Mutations at the interface between an antibody Fv and an EthD family reductase

The target is an EthD family reductase from Spongiibacter, or possibly one domain of it.

Target sequence: MIKVSISYFRSDDGCFDHDYYLSTHIPMVKEVLGDVCVRCEIDKGMFGAKSEQQAEVVAAVQLYVTSVDDFNEKFSVAQKAIIRDIKNYTNIMPSMQFSEVVSL

Starting Fv: VH: EVQLVESGGGLVKPGGSLRLSCAASGFTISEYYMNWVRQAPGKGLEWVGRIYPKEYGSPTDYAAPVKGRFTISRDDSKNTLYLQMNSLKSEDTAVYYCTTELVESRTILGFAYWGQGTLVTVSS VL: QSVLTQPPSVSGAPGQRVTISCTGSSSNIRPGFLVYWYQQLPGTAPKLIIYGNNKRPSGVPDRFSASKSGPSASLAITGLQAEDEADYYCQSYDPGLNNGEVFGTGTKVTVL

In silico complex, binder last:
């Protein structure tokens, strides 16, 4: 199973609209991916290793997908729309990586 | 040192075409949102269009008055932004600026670097 | 459709405080959208003076400040100086204008 991790890192000048991300952006991404997206986990950063520490990741999504090729095929069709929507909820440029889920 | 230098402005008749260039130095333009902003003589600032970073596939957005007539492109090997202007109208008469959205720690901080501008005059 | 409305001009004597309003619509100045401010001296390119609603870039004096409340933003200049005589523009993102940027109508600050 392949996981696509998309993370938004905290900075002093970063802003993030969690409500828009959850209610509008991610539903659009899931509709684009369809059956390619097996599971989707959306994270809102709480705090660091200690509760007085700010979270390093403000928001993230974990997309569990059937394959890298399947994801890229679906994503390429709607990439422009997805990318254009980012400014609606954040001034933070996302960080993205593919991972293989090897256990648990 | 960051520098943006526009060129290619001049006098053109209605219906004509011009291509503006914006040569960048001190940063890699393909990593940033690049924009064109214009200002008609004695008037305010008007956003013209944007090209997205290369990592986003470089899509483009245009203001309604220019959509379908203007095309933004980028030559990464020359670190140069272009604005192709076709079917020019007198209303397109303006100083054209290229500008970069500054990014620090992956956070967009606004239009921080501007060129000096290049004047486009559309007149018979 | 979407307009960032500013007063056409404001004026003040040296040392005084002036404020410039910027009023948007539901599509541009929203709780999650950031407002930026630019100073344009005569014959020059615009200069970013406020980003992220209220933050100053390095080199911008602390007599420039800004705030945002609801669909409105405000720029304040305290200790007004002759070199502050310029045009000032607010700017915000507007998804309703082809995912574009919208600038305010502009305010000329005159130092008396």
């Amino acid at each position: 199973m392949i996981k696509v991790s998309i993370s938004y890192f905290r900075s002093d000048d970063g802003c993030f609209d969690h409500d828009y991300y959850l209610s509008t952006h991610i539903p659009m991404v899931k509709e684009v991916l369809g059956d390619v997206c097996v599971r989707c986990e959306i994270d809102k950063g709480m705090f660091g290793a200690k509760s007085e520490q700010q979270a390093e990741v403000v928001a993230a999504v974990q997309l569990y997908v059937t394959s890298v090729d399947d994801f890229n095929e679906k994503f390429s069709v709607a990439q422009k729309a997805i990318i254009r929507d980012i400014k609606n909820y954040t001034n933070i440029m996302p960080s993205m990586q593919f991972s293989e889920v090897v256990s648990l | 040192e960051v520098q943006l230098v526009e060129s290619g402005g001049g006098l053109v008749k209605p219906g004509g075409s011009l291509r503006l260039s914006c040569a960048a130095s001190g940063f890699t333009i393909s990593e940033y949102y690049m924009n064109w902003v214009r200002q008609a003589p004695g008037k305010g600032l008007e956003w013209v269009g944007r090209i997205y970073p290369k990592e986003y596939g470089s899509p483009t957005d245009y203001a309604a008055p220019v959509k379908g007539r203007f095309t933004i492109s980028r030559d990464d090997s020359k670190n140069t932004l272009y604005l192709q202007m076709n079917s020019l109208k007198s209303e397109d008469t303006a100083v054209y600026y290229c500008t970069t959205e500054l990014v620090e720690s992956r956070t967009i901080l606004g239009f921080a670097y501007w060129g000096q501008g290049t004047l486009v005059t559309v007149s018979s | 459709q979407s307009v960032l409305t500013q007063p056409p001009s404001v004026s003040g004597a040296p040392g005084q405080r002036v404020t410039i309003s910027c009023t948007g619509s539901s599509s541009n100045i929203r709780p999650g959208f950031l407002v930026y401010w630019y100073q344009q001296l005569p014959g020059t390119a615009p200069k970013l003076i406020i980003y992220g609603n209220n933050k100053r870039p390095s080199g911008v004096p602390d007599r420039f400040s800004a705030s945002k409340s609801g669909p409105s933003a405000s720029l304040a200049i305290t200790g007004l100086q002759a070199e502050d005589e310029a045009d000032y523009y607010c700017q915000s993102y507007d998804p309703g204008l082809n995912n574009g940027e919208v600038f305010g109508t502009g305010t000329k600050v005159t130092v008396l």

The site comprises a loop from S11 to D17, nearby Y20, a helical face from Q79 to Y89, and a stretch from T90 to S95 that leads into a strand. It is acidic at D12, D13 and D17, basic at K80, R84 and K87, and hydrophobic at I83 and M93. Numbering is sequential along each chain, and Fv residues are marked heavy or light. All structures and all verdicts on binding are computed, not measured. Each design is made from the running best, initially the starting Fv, and compared with it.

1. Heavy V103->F and T107->Y enlarge two CDR-H3 residues. The valine rests on target M93, while the threonine hydrogen-bonds to target S11 and touches D13. The model suggests that the pair leaves affinity much lower than before. Heavy Y107 spreads over target S11, D13, N91 and I92, but heavy F103 finds no steady partner, the pose shifts, and light K55 loses its salt bridge to target D13. The rings may be too bulky for the original fit.

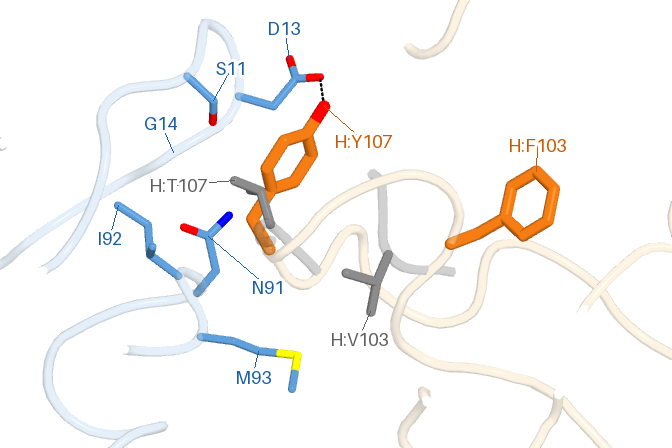
Heavy T107->Y and V103->F near target S11, D13, N91 and M93, with old side chains gray, new ones orange and target residues blue. Each close-up shows one of several predicted models, with close polar atoms joined by dashes; some don't hold up in repeat predictions, and the text doesn't count them.

2. This design combines heavy G57->V, heavy I108->F and light Y51->F. Originally these residues, in order, graze target Q79, pack and hydrogen-bond against N91, and hydrogen-bond to D13. For this variant, predicted affinity declines. Heavy V57 packs on target Q79, and heavy F108 keeps its backbone bonds but leans onto target M93, which heavy V103 leaves. Light F51 cannot hydrogen-bond to the aspartate. Either that loss or competition for the methionine could contribute.

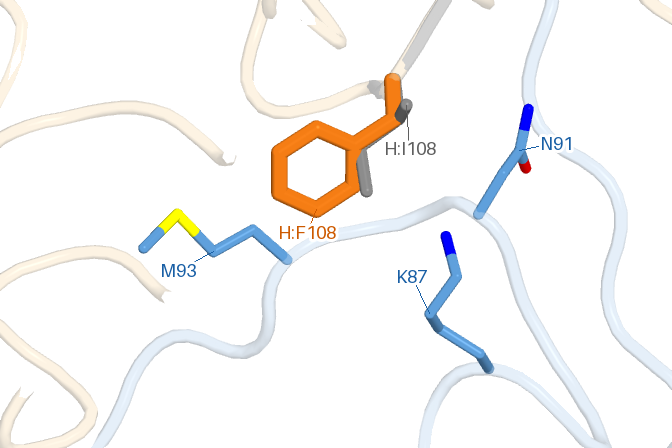
Heavy I108->F with target K87, N91 and M93.

3. Heavy E55->M and S105->P replace residues that only brush target M93 and S11, respectively. In this model, the mutations appear to leave the Fv worse at binding. The methionine gains nothing, the proline has no stable contact, and heavy R106 stops packing on target M93. Proline may constrain the backbone just ahead of that arginine.

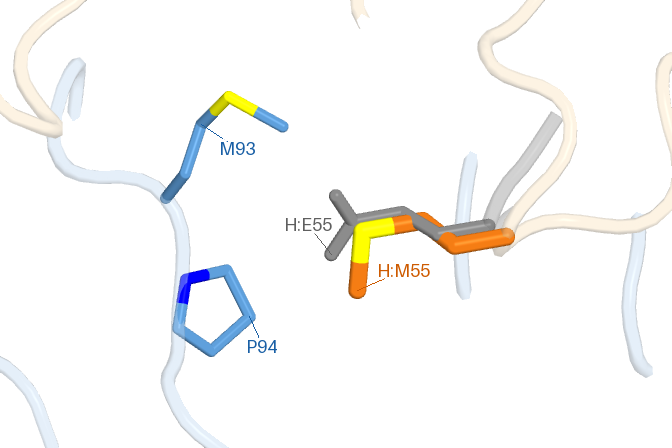
Heavy E55->M with target M93 and P94.

4. Heavy Y33->R, G57->P and V103->I alter residues that lie against target K87, barely reach Q79 and pack on M93, respectively. The combination is expected to weaken the complex severely. No reliable pose emerges, so there are no new contacts to read. An arginine facing the target's lysine could be repelled, and proline could strain CDR-H2.

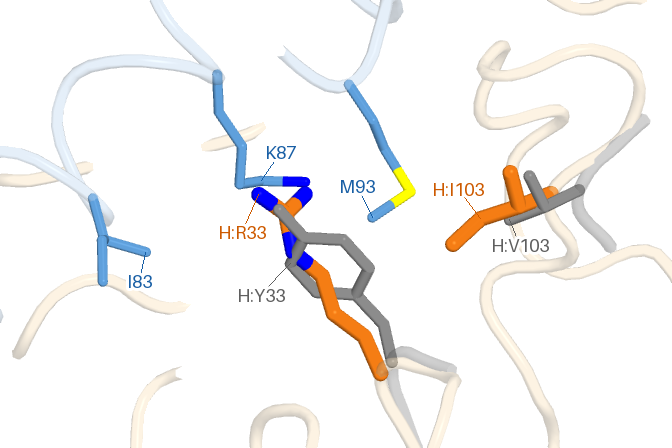
Heavy Y33->R and V103->I with target I83, K87 and M93.

5. Heavy L109->M changes a residue lying on target D13, and light N99->D one at the fringe of target R84. The predicted effect on binding, judged against the running best, is a reduction. Heavy M109 keeps its contact and light D99 forms a salt bridge with target R84, but heavy R50 and light L34 stop packing on target K87 and C15. The new charge pair may not repay those losses.

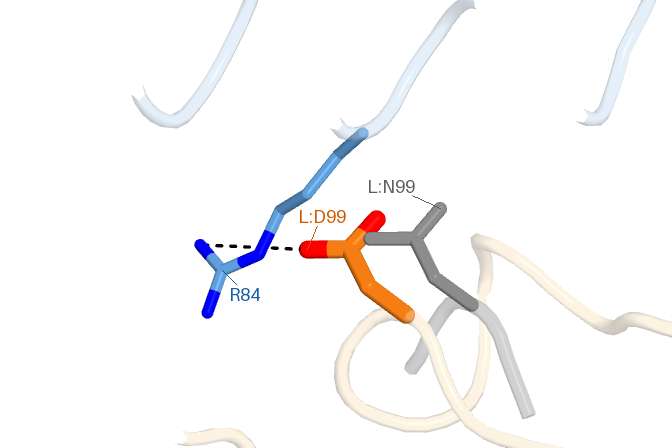
Light N99->D with target R84.

6. Heavy R106->M is paired with light F33->Q. The arginine packs on target M93 and hydrogen-bonds to M93, P94 and S95, while the phenylalanine covers target N88. The model suggests that affinity ends up far lower. Heavy M106 retains only the packing and backbone pairing with target M93, and light Q33 merely skims target K87. Losing both the arginine's polar reach and the aromatic cover is a plausible cause.

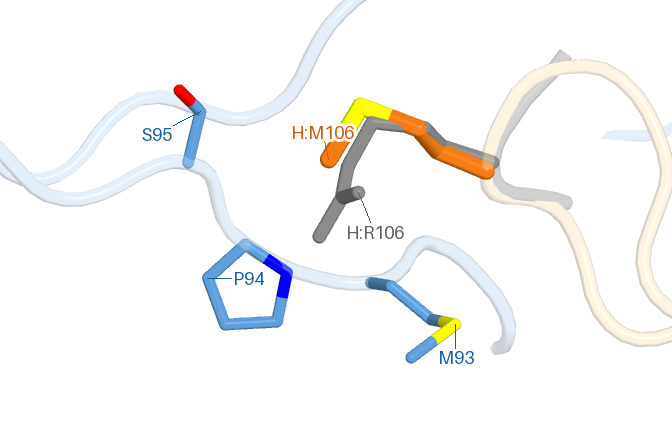
Heavy R106->M with target M93, P94 and S95.

7. Heavy R106->V changes the same arginine, alongside light Y93->R, whose tyrosine lies on target K87 and N88. Predicted affinity declines for this variant. The valine keeps the backbone pairing and touches target I92, but has no side-chain hydrogen bonds. Light R93 bonds to target N88, while the salt bridges from light E101 to target K87 and light K55 to target D13 disappear. Extra positive charge beside the target's lysine may be disruptive.

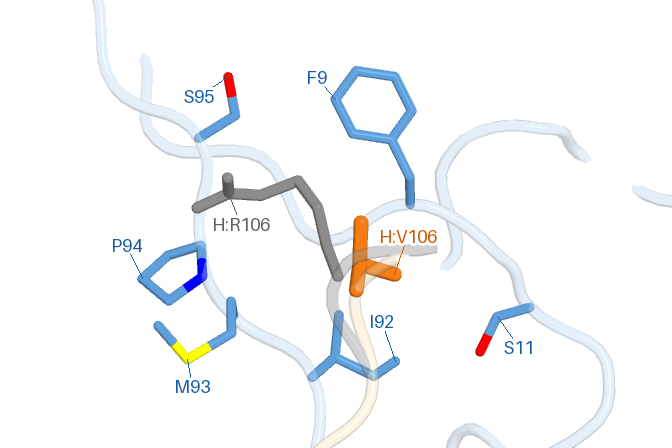
Heavy R106->V with target I92, M93, P94 and S95.

8. Heavy R106->D accompanies light Y51->G and K55->R. The heavy arginine holds target M93 to S95, both light residues engage target D13, and the lysine also bonds to the backbone of D12. In this model, the Fv appears much worse at binding, and its placement is uncertain. Aspartate cannot donate the arginine's hydrogen bonds and glycine has no side chain to offer, so two parts of the interface probably suffer together.

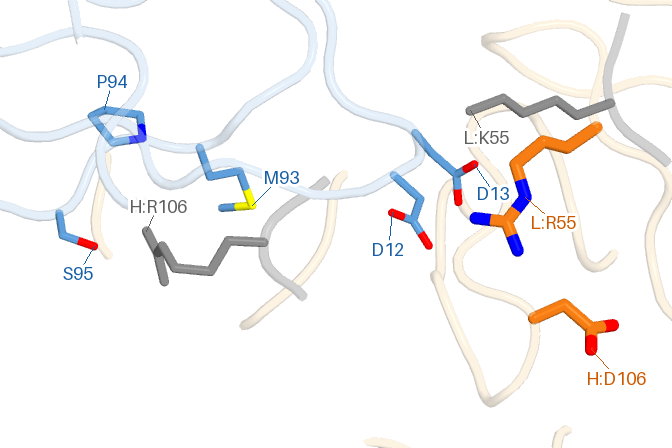
Heavy R106->D and light K55->R, laid onto the earlier pose, with target D12, D13 and M93 to S95.

9. Heavy Y33->F, L109->I and F111->M change a residue on target K87, one on target D13 and one with no steady target contact. The set is expected to strengthen the complex, and it becomes the running best. All three positions keep their roles, and heavy E104 moves near the like-charged target D13. The contacts do not explain the gain, which might reflect subtler packing within the Fv.

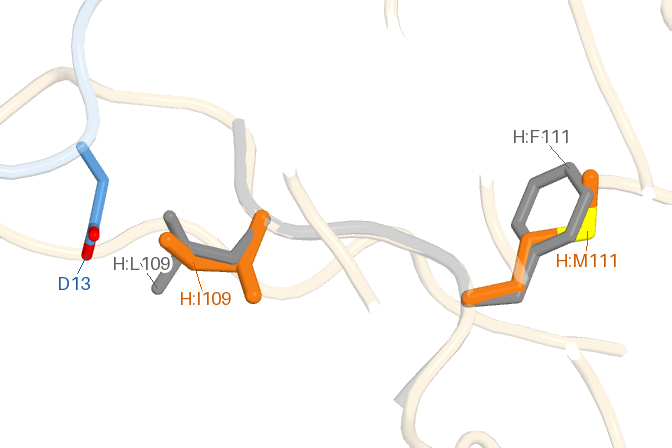
Heavy L109->I and F111->M with target D13.

10. Light L34->K and Y51->R replace a leucine on target C15 and N91 and a tyrosine that now only packs on target D13. Against the running best, the predicted effect is an improvement, and both mutations are carried forward. Light R51 forms a salt bridge with target D13 and light K34 stays on target C15. Heavy R106 and light Y93 gain hydrogen bonds to target S95 and N88, though heavy I108 loses packing. Positive charge probably suits this acidic loop.

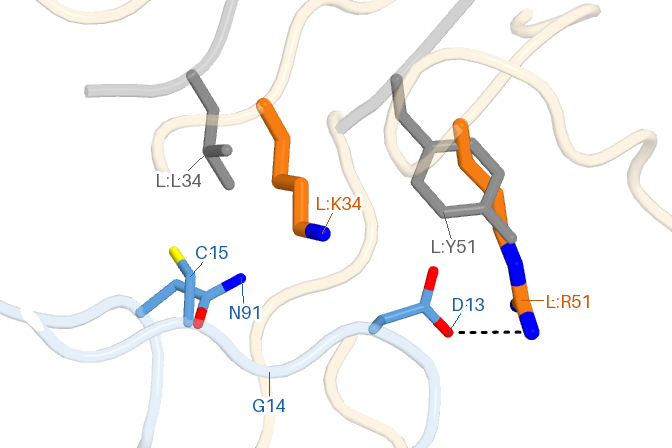
Light L34->K and Y51->R with target D13, G14, C15 and N91.

11. Heavy Y56->A and P59->R alter CDR-H2, where the tyrosine covers target I83, I86, M93 and P94 and the proline meets K80. The model suggests that the pair leaves affinity far below its previous level, and it yields no trustworthy pose. Alanine presumably uncovers the hydrophobic patch, while arginine would bring positive charge toward a basic helix.

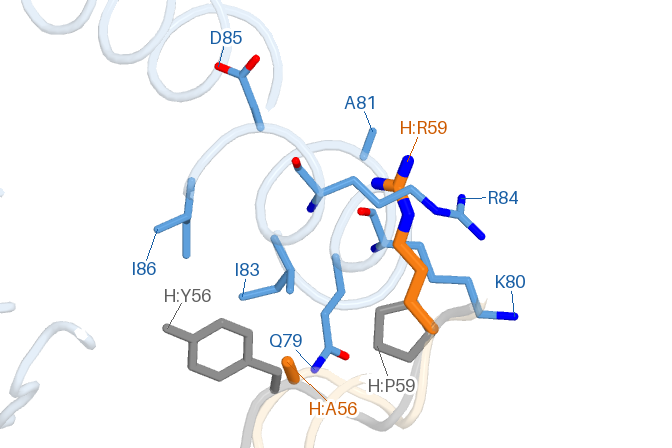
Heavy Y56->A and P59->R, laid onto the earlier pose, with target K80, I83, R84 and I86.

12. Heavy F33->W and Y52->Q replace rings that rest on target K87 and on target I83 and R84, respectively. For this variant, computed affinity declines steeply. The tryptophan moves to target M93 and the glutamine hardly reaches the helix. Heavy R50 and Y56 also stop packing on target K87 and M93. The original rings seem better shaped for this face.

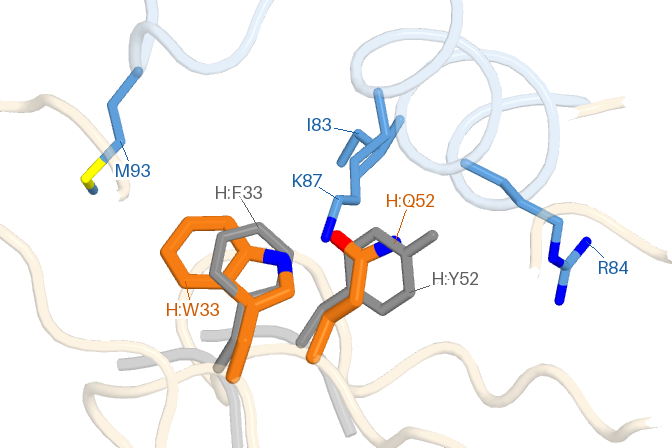
Heavy Y52->Q and F33->W with target I83, R84, K87 and M93.

13. Heavy Y56->S changes the tyrosine on the target's I83 and M93 patch, and light Y93->F the one that packs on target K87 and hydrogen-bonds to N88. In this model, the Fv appears to bind less well. The serine only grazes target Q79 and I83, light F93 keeps just the lysine contact, and light E101 loses its salt bridge. Both lost hydrophobic cover and the missing light-chain hydroxyl may matter.

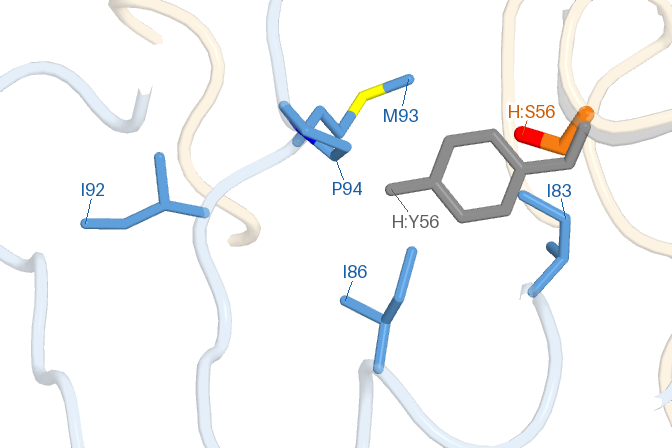
Heavy Y56->S with target I83, I86, M93 and P94.

14. This design carries heavy Y32->A, light F33->H and light N99->G. The tyrosine has no lasting target contact, the phenylalanine lies on target N88 and Y89, and the asparagine brushes target R84 and N88. The mutations are expected to weaken the complex. Light H33 touches the target only lightly, the other two make no steady contact, and light K55 loses its salt bridge. Like glutamine earlier, histidine seems to cover target N88 poorly.

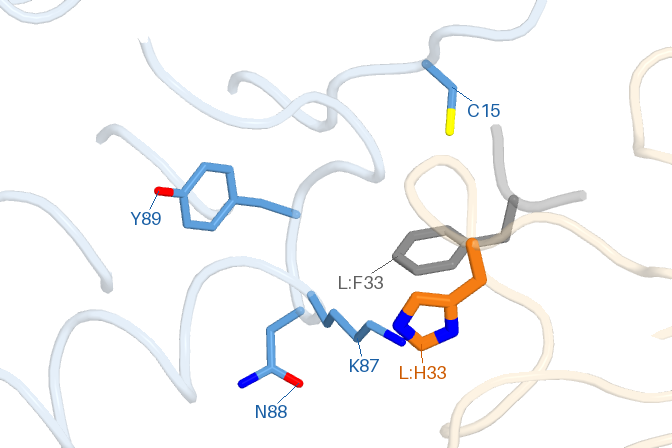
Light F33->H with target C15, K87, N88 and Y89.

15. Heavy R50->Q replaces an arginine that packs on target K87 despite their shared charge, and heavy I109->L restores leucine beside target D13. The predicted effect on binding is a large reduction. Heavy Q50 bonds to target K80 instead and heavy L109 loses contact, suggesting that the Fv sits differently. Because leucine makes that contact in the starting Fv, the arginine is the likelier loss, although it is not tested alone.

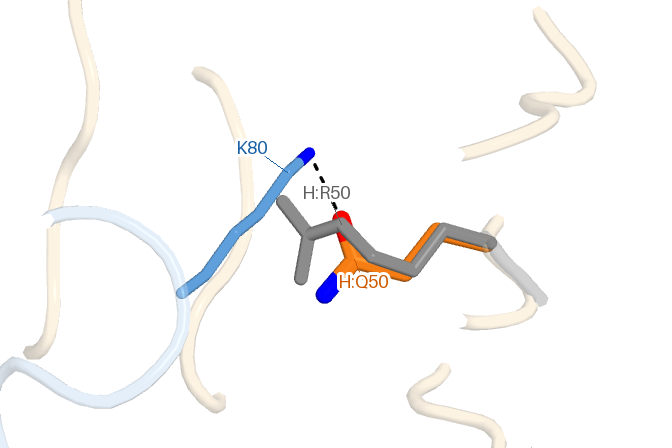
Heavy R50->Q with target K80, the old Fv being laid onto the new pose.

16. Light I29->M changes a residue without steady target contact, and light P95->I one that just reaches target N88. The model suggests that affinity is higher than before, making this the running best. Light I95 packs on target Y20 and N88, and light R30 and P31 engage target D17, the arginine through a salt bridge. The wider footprint appears to outweigh the loss of the light K55 salt bridge and a heavy T60 hydrogen bond.

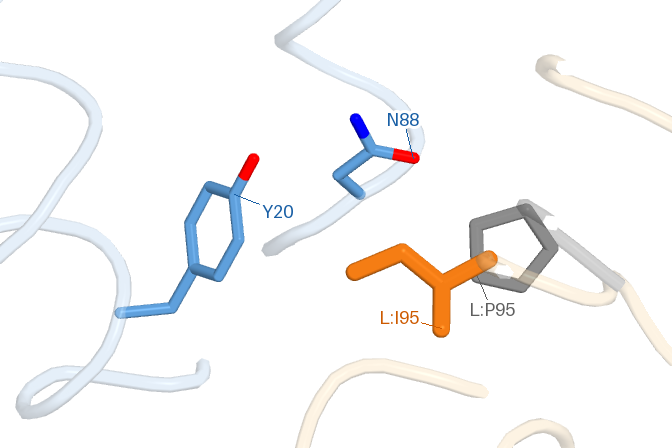
Light P95->I with target Y20 and N88.

17. Heavy S105->R, at the edge of target S11, joins two reversions: light R51->Y, at the salt bridge to target D13, and light I95->P, on target Y20 and N88. Predicted affinity declines. All three new residues make only glancing contact, and the contacts with target D17 vanish, although the light K55 and heavy T60 bonds return. This supports a role for light R51 and I95 without separating them.

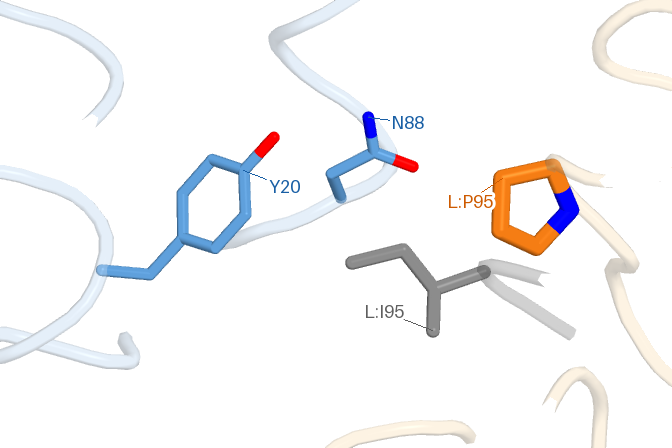
Light I95->P with target Y20 and N88.

18. Heavy Y56->M, heavy T107->R and light G52->I replace, respectively, the ring on target I83 and M93, the threonine bonded to S11 and touching D13 and N91, and a glycine grazing D13. In this model, the Fv appears far worse at binding. Heavy M56 keeps both contacts. Heavy R107 gains a salt bridge to target D13 but loses the S11 bond, light I52 also presses on the aspartate, and heavy I109 leaves it. Crowding may outweigh the favorable charge.

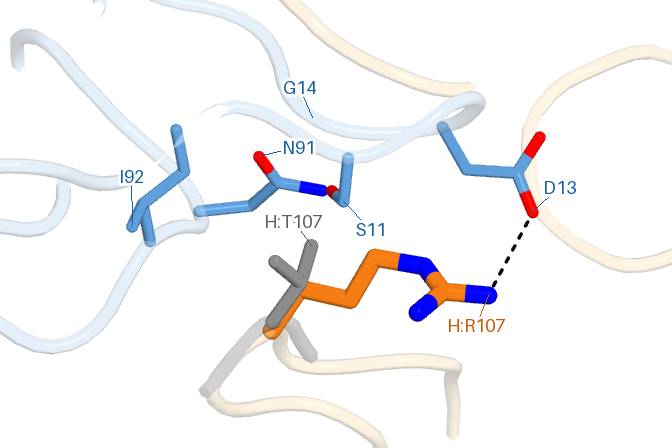
Heavy T107->R with target S11, D13, N91 and I92.

The best design overall is design 16, which has a confidently modelled interface and is predicted to bind far better than the starting Fv. It carries heavy Y33->F, L109->I and F111->M, and light I29->M, L34->K, Y51->R and P95->I.

Final Fv: VH: EVQLVESGGGLVKPGGSLRLSCAASGFTISEYFMNWVRQAPGKGLEWVGRIYPKEYGSPTDYAAPVKGRFTISRDDSKNTLYLQMNSLKSEDTAVYYCTTELVESRTIIGMAYWGQGTLVTVSS VL: QSVLTQPPSVSGAPGQRVTISCTGSSSNMRPGFKVYWYQQLPGTAPKLIIRGNNKRPSGVPDRFSASKSGPSASLAITGLQAEDEADYYCQSYDIGLNNGEVFGTGTKVTVL

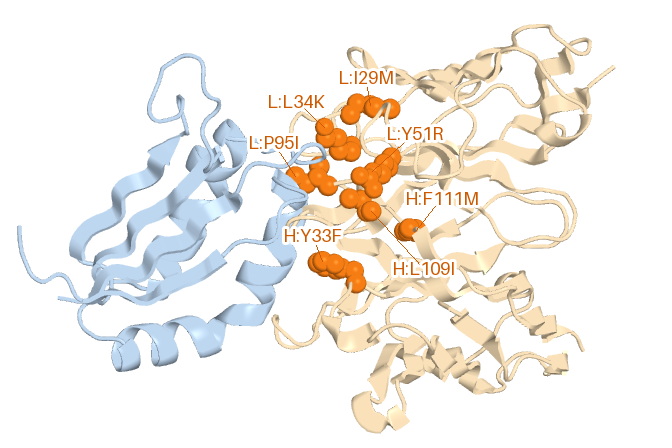
The final complex, with the target pale blue, the Fv pale orange and side chains that differ from the start as orange spheres.

Since the mutations come in groups, preferences at single positions remain inferences. Along the target's helix and at M93, the predictions favor aromatic cover from heavy F33, Y52 and Y56 and light F33 and Y93, with hydrophobic light I95 reaching target Y20. Heavy D61 and light and heavy E101 supply acidic partners for target R84 and K87, and heavy R50 is best retained despite its charge. CDR-H3 pairs with the backbone of target N91 and M93 through heavy I108 and R106, with arginine preferred at the latter and compact heavy V103 and T107 nearby. At the acidic loop, the predictions favor basic residues at light 30, 34, 51 and 55. They disfavor added bulk at heavy 103 and 107, small side chains at heavy 56, polar replacements for the rings, and new positive charge facing the helix.